# Side-chain swaps in a minibinder against a DUF2190 family protein

The binder covered a surface of strands and loops on its target, a DUF2190 family protein from the TACK group. Leucines and a phenylalanine formed a hydrophobic patch there, accompanied by charged side chains and an exposed glycine. All structures and binding changes described here were computed rather than measured.

Target sequence: MEVYIMADNSGFPECEIGDLISSLTDSTVLNLEAEADITKGWPVYLSSDLKVSPCTGNENAIGIALQSVSAGQPCPVCVRGAVKVEAAGAITRGAAVQASANGKVAQLSDQAVDEGGTSTYTIYYARKLGIALCSASADGDQILILVGK

Starting binder, 64 residues: QSENEFLRELLQDLIEALKSGKISPENAQEVAEVIEEMVEKINATEEVKELFQELKRAVEEAMQ

In silico complex, binder last:
């Protein structure tokens, strides 16, 4: 097995992925029905009116699930606040973040768009989940983000 | 308390990153706005408050 040990750069080693650090910032939590099983700490998006599903890629996440729930149950979703998450790769401190596969977050990326045969770059701000409060150097590192659009 | 320890370390890192060019002034300003909210919410120590003012000055100088 590799000797790499994933880093916890969050500054809150006693917390787990999906924990809200409510003493650090004001926070807003919405209870929204899950349309699929959701794992604590995963980004979620509105998959239908007032209902959420776990992101499987770069969906337009609205927040982070604070508890694991089964489909049909209400899910407490942090839509603003400091939450511990898992990084999907390198993330620069201060950068905007977006949802990624496997319940992780990644640095928000540019998207090339074709407008009349000339490439331009558009940042899809709807994908912005929040900003990184710590850096991540590798996939699997734990960091703190401030959730909020 | 661990919130003050978190902010002290974050502020020191941001100031150093800004001075060495490892973070843009624009990104540093965005994080500074978030830190201001945190400083107002917690019982920030004088050290944390002083570091926050240092960061604000550094960002202002870098953005001129």
């Amino acid at each position: 097995m590799e000797v790499y040990i994933m880093a916890d750069n969050s500054g809150f080693p006693e917390c787990e992925i999906g924990d809200l650090i409510s003493s650090l910032t004001d926070s807003t939590v919405l209870n929204l029905e899950a349309e699929a099983d959701i794992t604590k700490g995963w980004p979620v998006y509105l998959s239908s009116d007032l209902k959420v599903s776990p992101c499987t890629g770069n969906e337009n996440a609205i927040g982070i699930a604070l508890q694991s729930v089964s489909a049909g149950q209400p899910c407490p979703v942090c839509v603003r606040g400091a939450v511990k998450v898992e990084a999907a790769g390198a993330i620069t401190r201060g950068a905007a973040v977006q949802a990624s596969a496997n319940g992780k977050v990644a640095q928000l990326s540019d998207q090339a768009v074709d407008e009349g045969g000339t490439s331009t770059y558009t940042i899809y701000y709807a994908r912005k989940l929040g900003i990184a409060l710590c850096s991540a150097s590798a996939d699997g590192d734990q960091i703190l983000i401030l959730v909020g659009k | 308390q661990s919130e003050n320890e978190f902010l002290r370390e974050l502020l020191q890192d941001l100031i150093e990153a800004l001075k060495s060019g490892k973070i843009s002034p624009e990104n540093a300003q965005e994080v500074a706005e978030v830190i201001e909210e945190m400083v107002e919410k917690i019982n920030a120590t004088e050290e944390v408050k002083e570091l926050f003012q240092e960061l604000k000055r550094a960002v202002e100088e870098a953005m001129q």

On the binder's first helix, F6 lay against target S10, F12, L24, L133 and L144, while binder L10, D13 and L14 met target R93. On the second helix, E30, E37 and K41 formed salt bridges with target K128, R80 and D26, respectively. Each candidate was made from, and compared with, the parent sequence, meaning the best design up to that point. All swaps were in the binder.

## V31→L/V34→A

Predicted binding by the V31→L/V34→A candidate surpassed that of the parent sequence. On the second helix, V31 had touched only target G94, whereas leucine also reached target R93 and I131. Alanine at position 34 gave up most of valine's contact with target L146. Leucine's longer reach may have outweighed that loss, although the swaps were not separated. Both were carried forward.

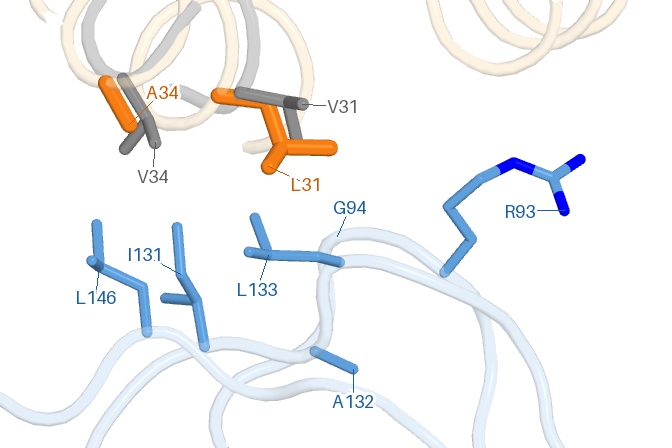
V31→L/V34→A near target R93, G94, I131 and L146, with old side chains in gray, new ones in orange and target residues in blue. These views use one predicted model apiece and draw its polar contacts as dashes; the text counts only contacts that most of the models share.

## F6→V/L10→K

Under F6→V/L10→K, the modelled interface became far weaker. In the parent's first helix, F6 had contacted target S10, F12, L24 and L144, and binder L10 had rested on target R93. The candidate could not be placed reliably. Removing an aromatic ring from the patch and putting a positive charge beside arginine were both plausible causes.

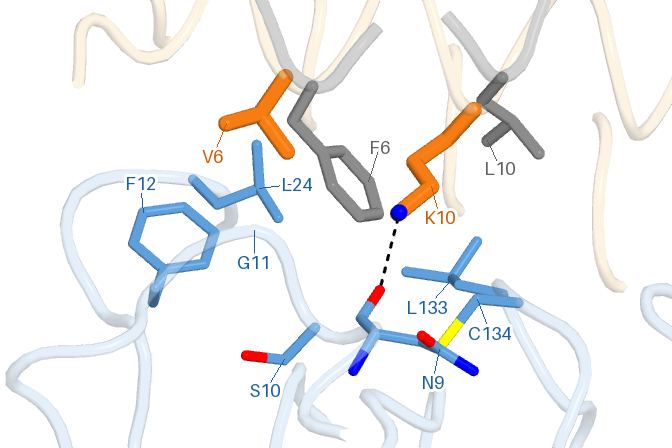
F6→V/L10→K with target S10, F12, L24 and L133.

## N27→D

Bearing N27→D, the binder was predicted to bind with essentially unchanged strength. The second-helix asparagine had only grazed target G94 and A95, and aspartate likewise grazed G94, so little seemed to depend on it in this parent. The swap was not kept.

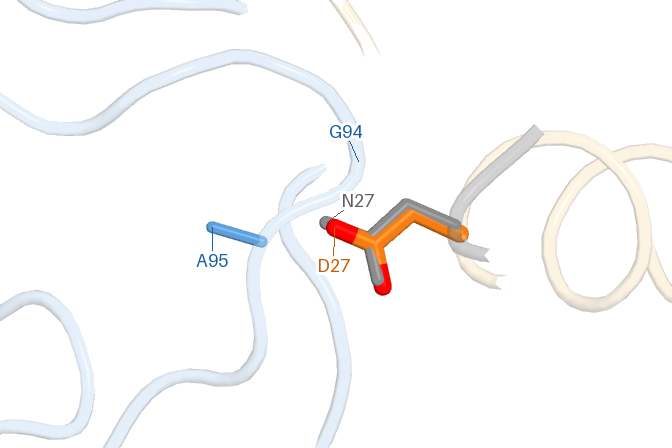
N27→D beside target G94 and A95.

## L31→A

The L31→A candidate was computed to bind more weakly than the parent sequence. Leucine's packing against target R93, G94 and I131 dwindled to a marginal touch on I131. New first-helix contacts with target R93, L133 and C134 apparently did not make up for the missing bulk, and leucine stayed.

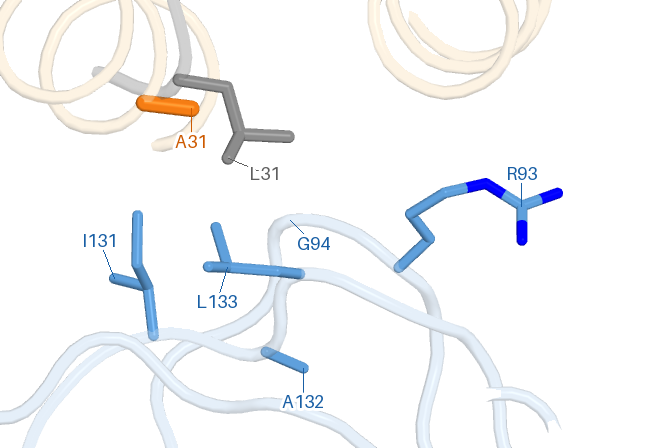
L31→A with target R93, G94 and I131.

## L14→Y

The L14→Y candidate was expected to bind far less avidly than the parent sequence. L14, on the first helix, had leaned on target R93, and no dependable binding geometry emerged with tyrosine. The larger ring may not have fitted the space that leucine occupied.

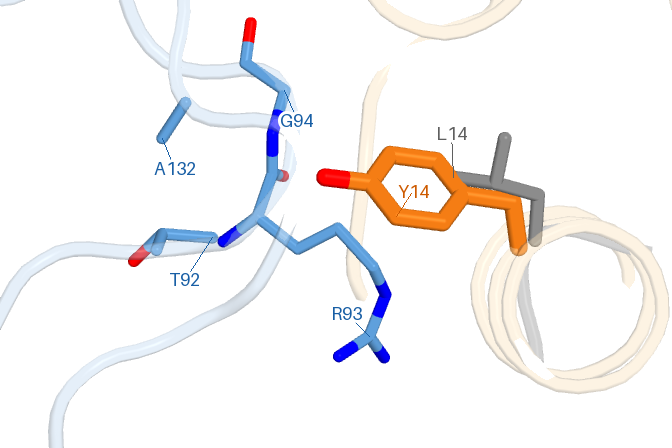
L14→Y laid onto the earlier design's pose, near target T92, R93 and G94.

## S2→L/M38→L

Predicted binding by the S2→L/M38→L candidate trailed far behind that of the parent sequence. S2, at the start of the first helix, had contacted target F12, while second-helix M38 had lain against target L24, T25 and L133. The new complex was too uncertain to interpret. Branched leucine may have fitted less well than flexible methionine, but either swap could have been responsible.

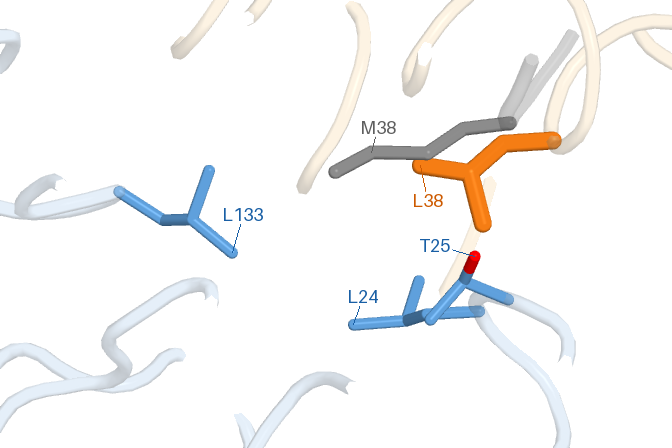
M38→L with target L24, T25 and L133.

## A17→N

Under A17→N, the modelled interface became far stronger. Alanine at this first-helix position had made no steady target contact, whereas asparagine hydrogen-bonded to the backbone of target R93. An amide suits exposed loop backbone because it can both donate and accept hydrogen bonds.

Binder E3, F6 and L10 also gained contacts with target F12, C134 and L133, respectively, while binder L14 left target R93 and binder M38 left target L133. The new bond may therefore have helped reseat the helix. The swap was carried forward.

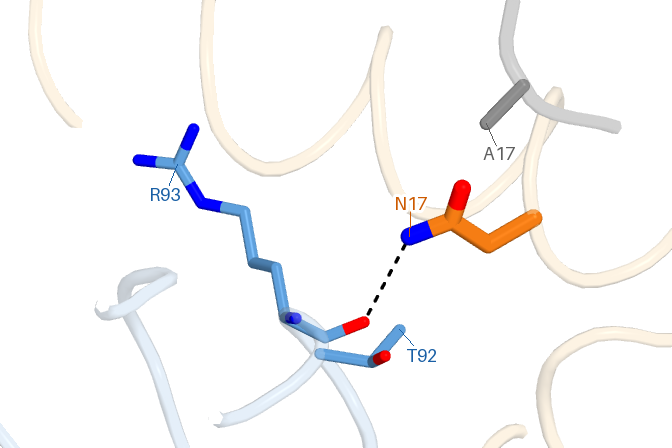
A17→N beside target T92 and R93.

## S2→Y/I23→V

Bearing S2→Y/I23→V, the binder was predicted to bind less strongly. Serine had only brushed target F12 in the new parent, while tyrosine lay against both F12 and P13. In the loop between the binder's helices, valine preserved isoleucine's contact with target G94. These contacts did not explain the decline.

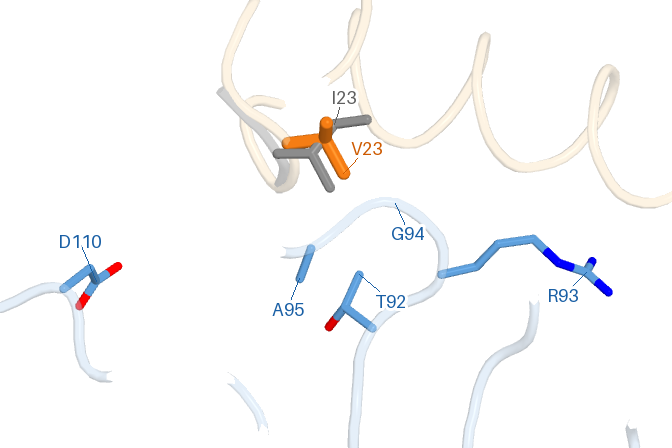
I23→V near target R93, G94 and A95.

## S2→Y

With S2→Y alone, the binder was computed to bind more weakly than the parent sequence. Tyrosine again covered target F12 and P13, and target R93 gained a backbone hydrogen bond with binder E9 and packing from binder L14. Tyrosine was thus unfavorable on its own despite the added contacts, for reasons they did not reveal.

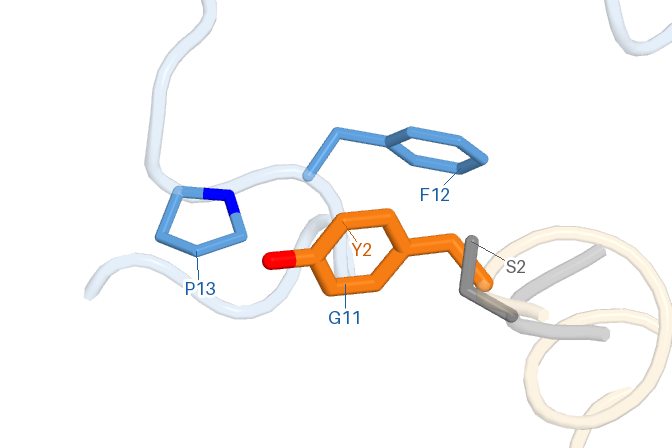
S2→Y with target G11, F12 and P13.

## E30→F

The E30→F candidate was expected to bind less avidly than the parent sequence. Phenylalanine retained this second-helix position's contact with target I131 but could not replace the salt bridge to target K128. The charge pair was probably worth more than the extra hydrophobic surface.

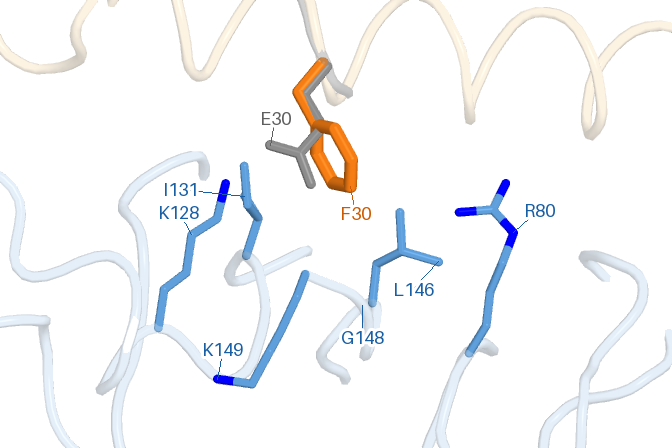
E30→F near target K128, I131 and L146.

## I23→L

Predicted binding by the I23→L candidate fell far short of that of the parent sequence. The loop residue still met target G94, but binder N17 lost its hydrogen bond to target R93. Binder N27, which in this parent bonded to target K128 and rested on target I131, lost both contacts. Although binder L14 and L31 gained packing on target R93 and G94, respectively, moving the side-chain branch appeared to disturb the surrounding polar contacts.

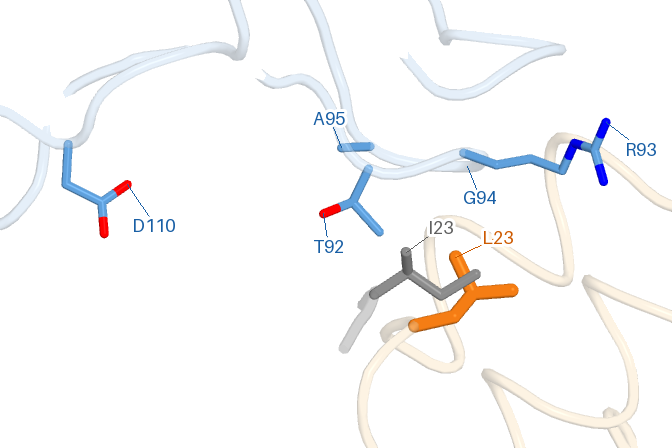
I23→L with target R93, G94 and D110.

## I23→V/E40→V

Under I23→V/E40→V, the modelled interface became neither appreciably stronger nor weaker. V23 kept the contact with target G94, and position 40 on the second helix had no steady target contact before or after. Binder N27 lost its hydrogen bond to target K128 at no evident net cost. Valine, β-branched like isoleucine, may have preserved the loop's shape. Neither swap was kept.

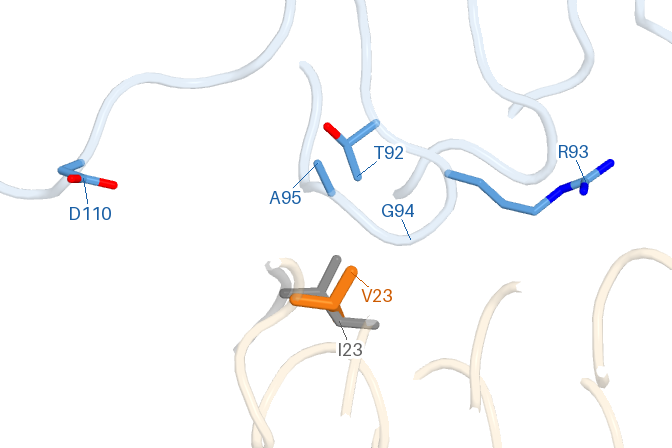
I23→V beside target G94, A95 and D110.

## E9→I

Bearing E9→I, the binder was predicted to bind with about the same strength. Both side chains only skimmed target R93 from the first helix, and renewed packing of binder L14 on that arginine brought no clear benefit. The position appeared peripheral, and glutamate stayed.

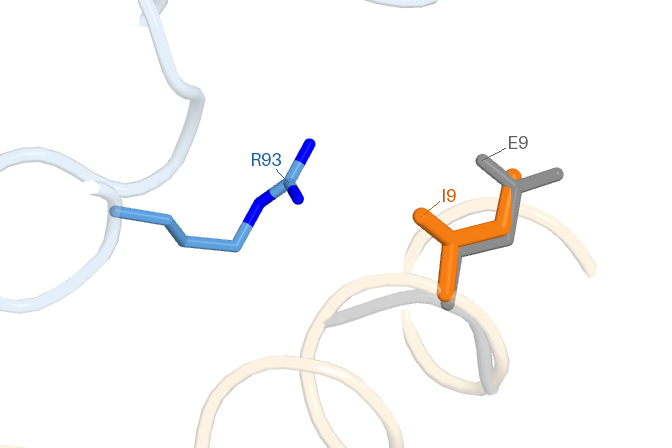
E9→I beside target R93.

## I23→T

The I23→T candidate was computed to bind far more weakly than the parent sequence. Threonine lost the packing on target G94 and scarcely reached target R93, while binder N27 lost its bond to target K128. That bond had also disappeared in the tolerated I23→V/E40→V candidate, so the loss of nonpolar packing was the likelier cause. β-Branching alone seemed insufficient.

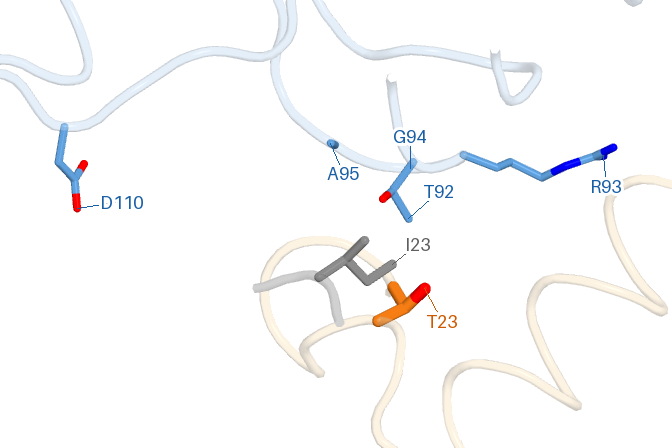
I23→T near target T92, R93 and G94.

## S2→Y/N27→D

The S2→Y/N27→D candidate was expected to bind less avidly than the parent sequence. N27 had hydrogen-bonded to target D110 and K128 and touched target I131, and aspartate exchanged these contacts for a salt bridge to K128. Tyrosine settled on target F12, and binder I23 gained target A95. Because S2→Y alone had also been unfavorable, the decline could not be assigned to aspartate.

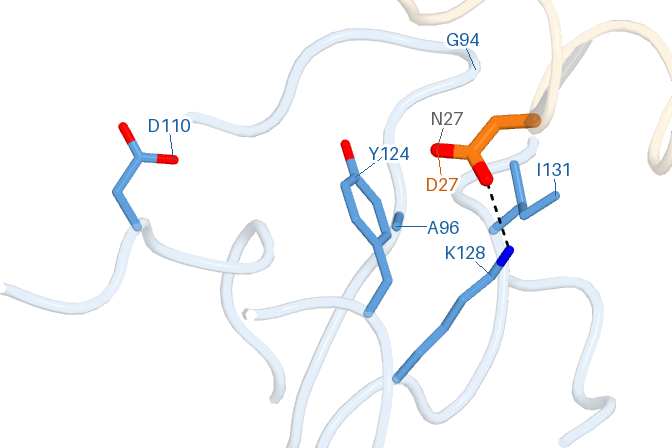
N27→D with target D110, K128 and I131.

## N17→A/L31→V

Predicted binding by the N17→A/L31→V candidate lagged far behind that of the parent sequence. Alanine gave up the bond to the backbone of target R93, and valine met target G94 in place of I131 and L146. Binder L7, L10 and I23 also lost contacts, although N27 and M38 gained some. The result agreed with the earlier gains from the opposite swaps, without separating their contributions.

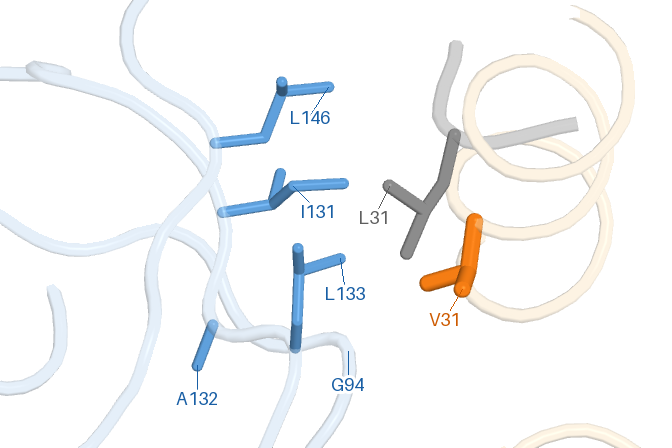
L31→V near target G94, I131 and L146.

## E3→A/L31→F

Under E3→A/L31→F, the modelled interface became far weaker. First-helix E3 had hydrogen-bonded to target S23 and lain along target F12 and L24, whereas alanine hardly reached L24. Phenylalanine spread over target G94, I131, A132 and L133 but left L146. Among other shifts, binder L7 and M38 both lost target L24. The missing glutamate, the bulky ring or both may have loosened the hold on that target loop.

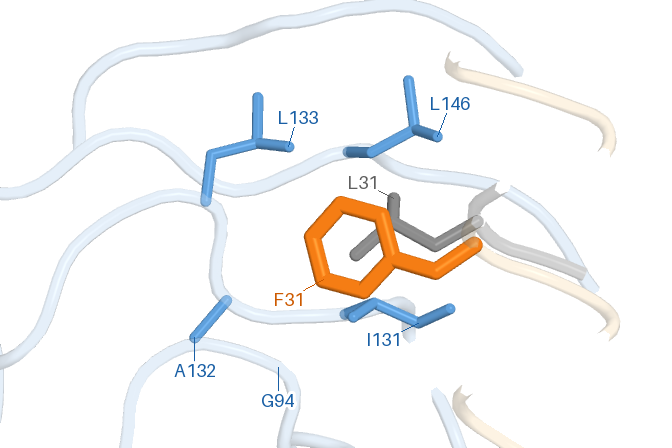
L31→F with target G94, I131, A132 and L133.

## L10→H/E37→D

Bearing L10→H/E37→D, the binder was predicted to bind far less strongly. Histidine gained a hydrogen bond to target R93 and contact with target C134, but lost leucine's packing on target L133. On the second helix, the shorter aspartate no longer formed a salt bridge with target R80. Either loss might have outweighed the new contacts, and neither swap was kept.

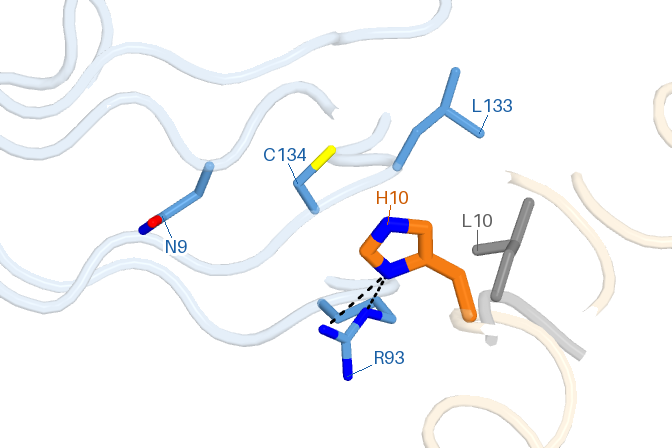
L10→H near target R93, L133 and C134.

## The design with A17→N/L31/A34

The best design combined A17→N/V31→L/V34→A. Its interface was modelled with confidence, and its predicted binding was far stronger than that of the starting binder.

Final sequence: QSENEFLRELLQDLIENLKSGKISPENAQELAEAIEEMVEKINATEEVKELFQELKRAVEEAMQ

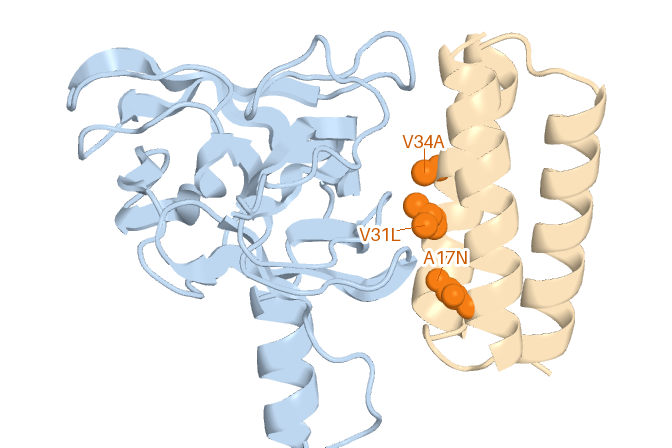
The final complex, with the target in pale blue, the binder in pale orange and the side chains from A17→N/V31→L/V34→A as orange spheres.

The predictions favored a binder fitted closely around target R93 and G94. The clearest gain came from asparagine at binder position 17, bonding to the target backbone. Nearby, position 23 called for a nonpolar, β-branched side chain, and position 31 for a medium-sized hydrophobe, with leucine meeting target I131 and L146. Glutamate was favored at position 30, opposite target K128.

Binder F6, L10 and M38 covered the hydrophobic patch, while E3 and E37 supplied polar contacts, although the evidence for keeping each came only from paired swaps. Binder N27 hydrogen-bonded to target D110 and K128, and binder D13 and K41, which were never varied, formed salt bridges with target R93 and D26. Binder positions 9 and 40 appeared tolerant.

The predictions disfavored tyrosine at binder positions 2 and 14, leucine or threonine at 23, phenylalanine at 30 and alanine at 31. On this surface they rewarded matching shape and well-placed polar groups more consistently than added contact.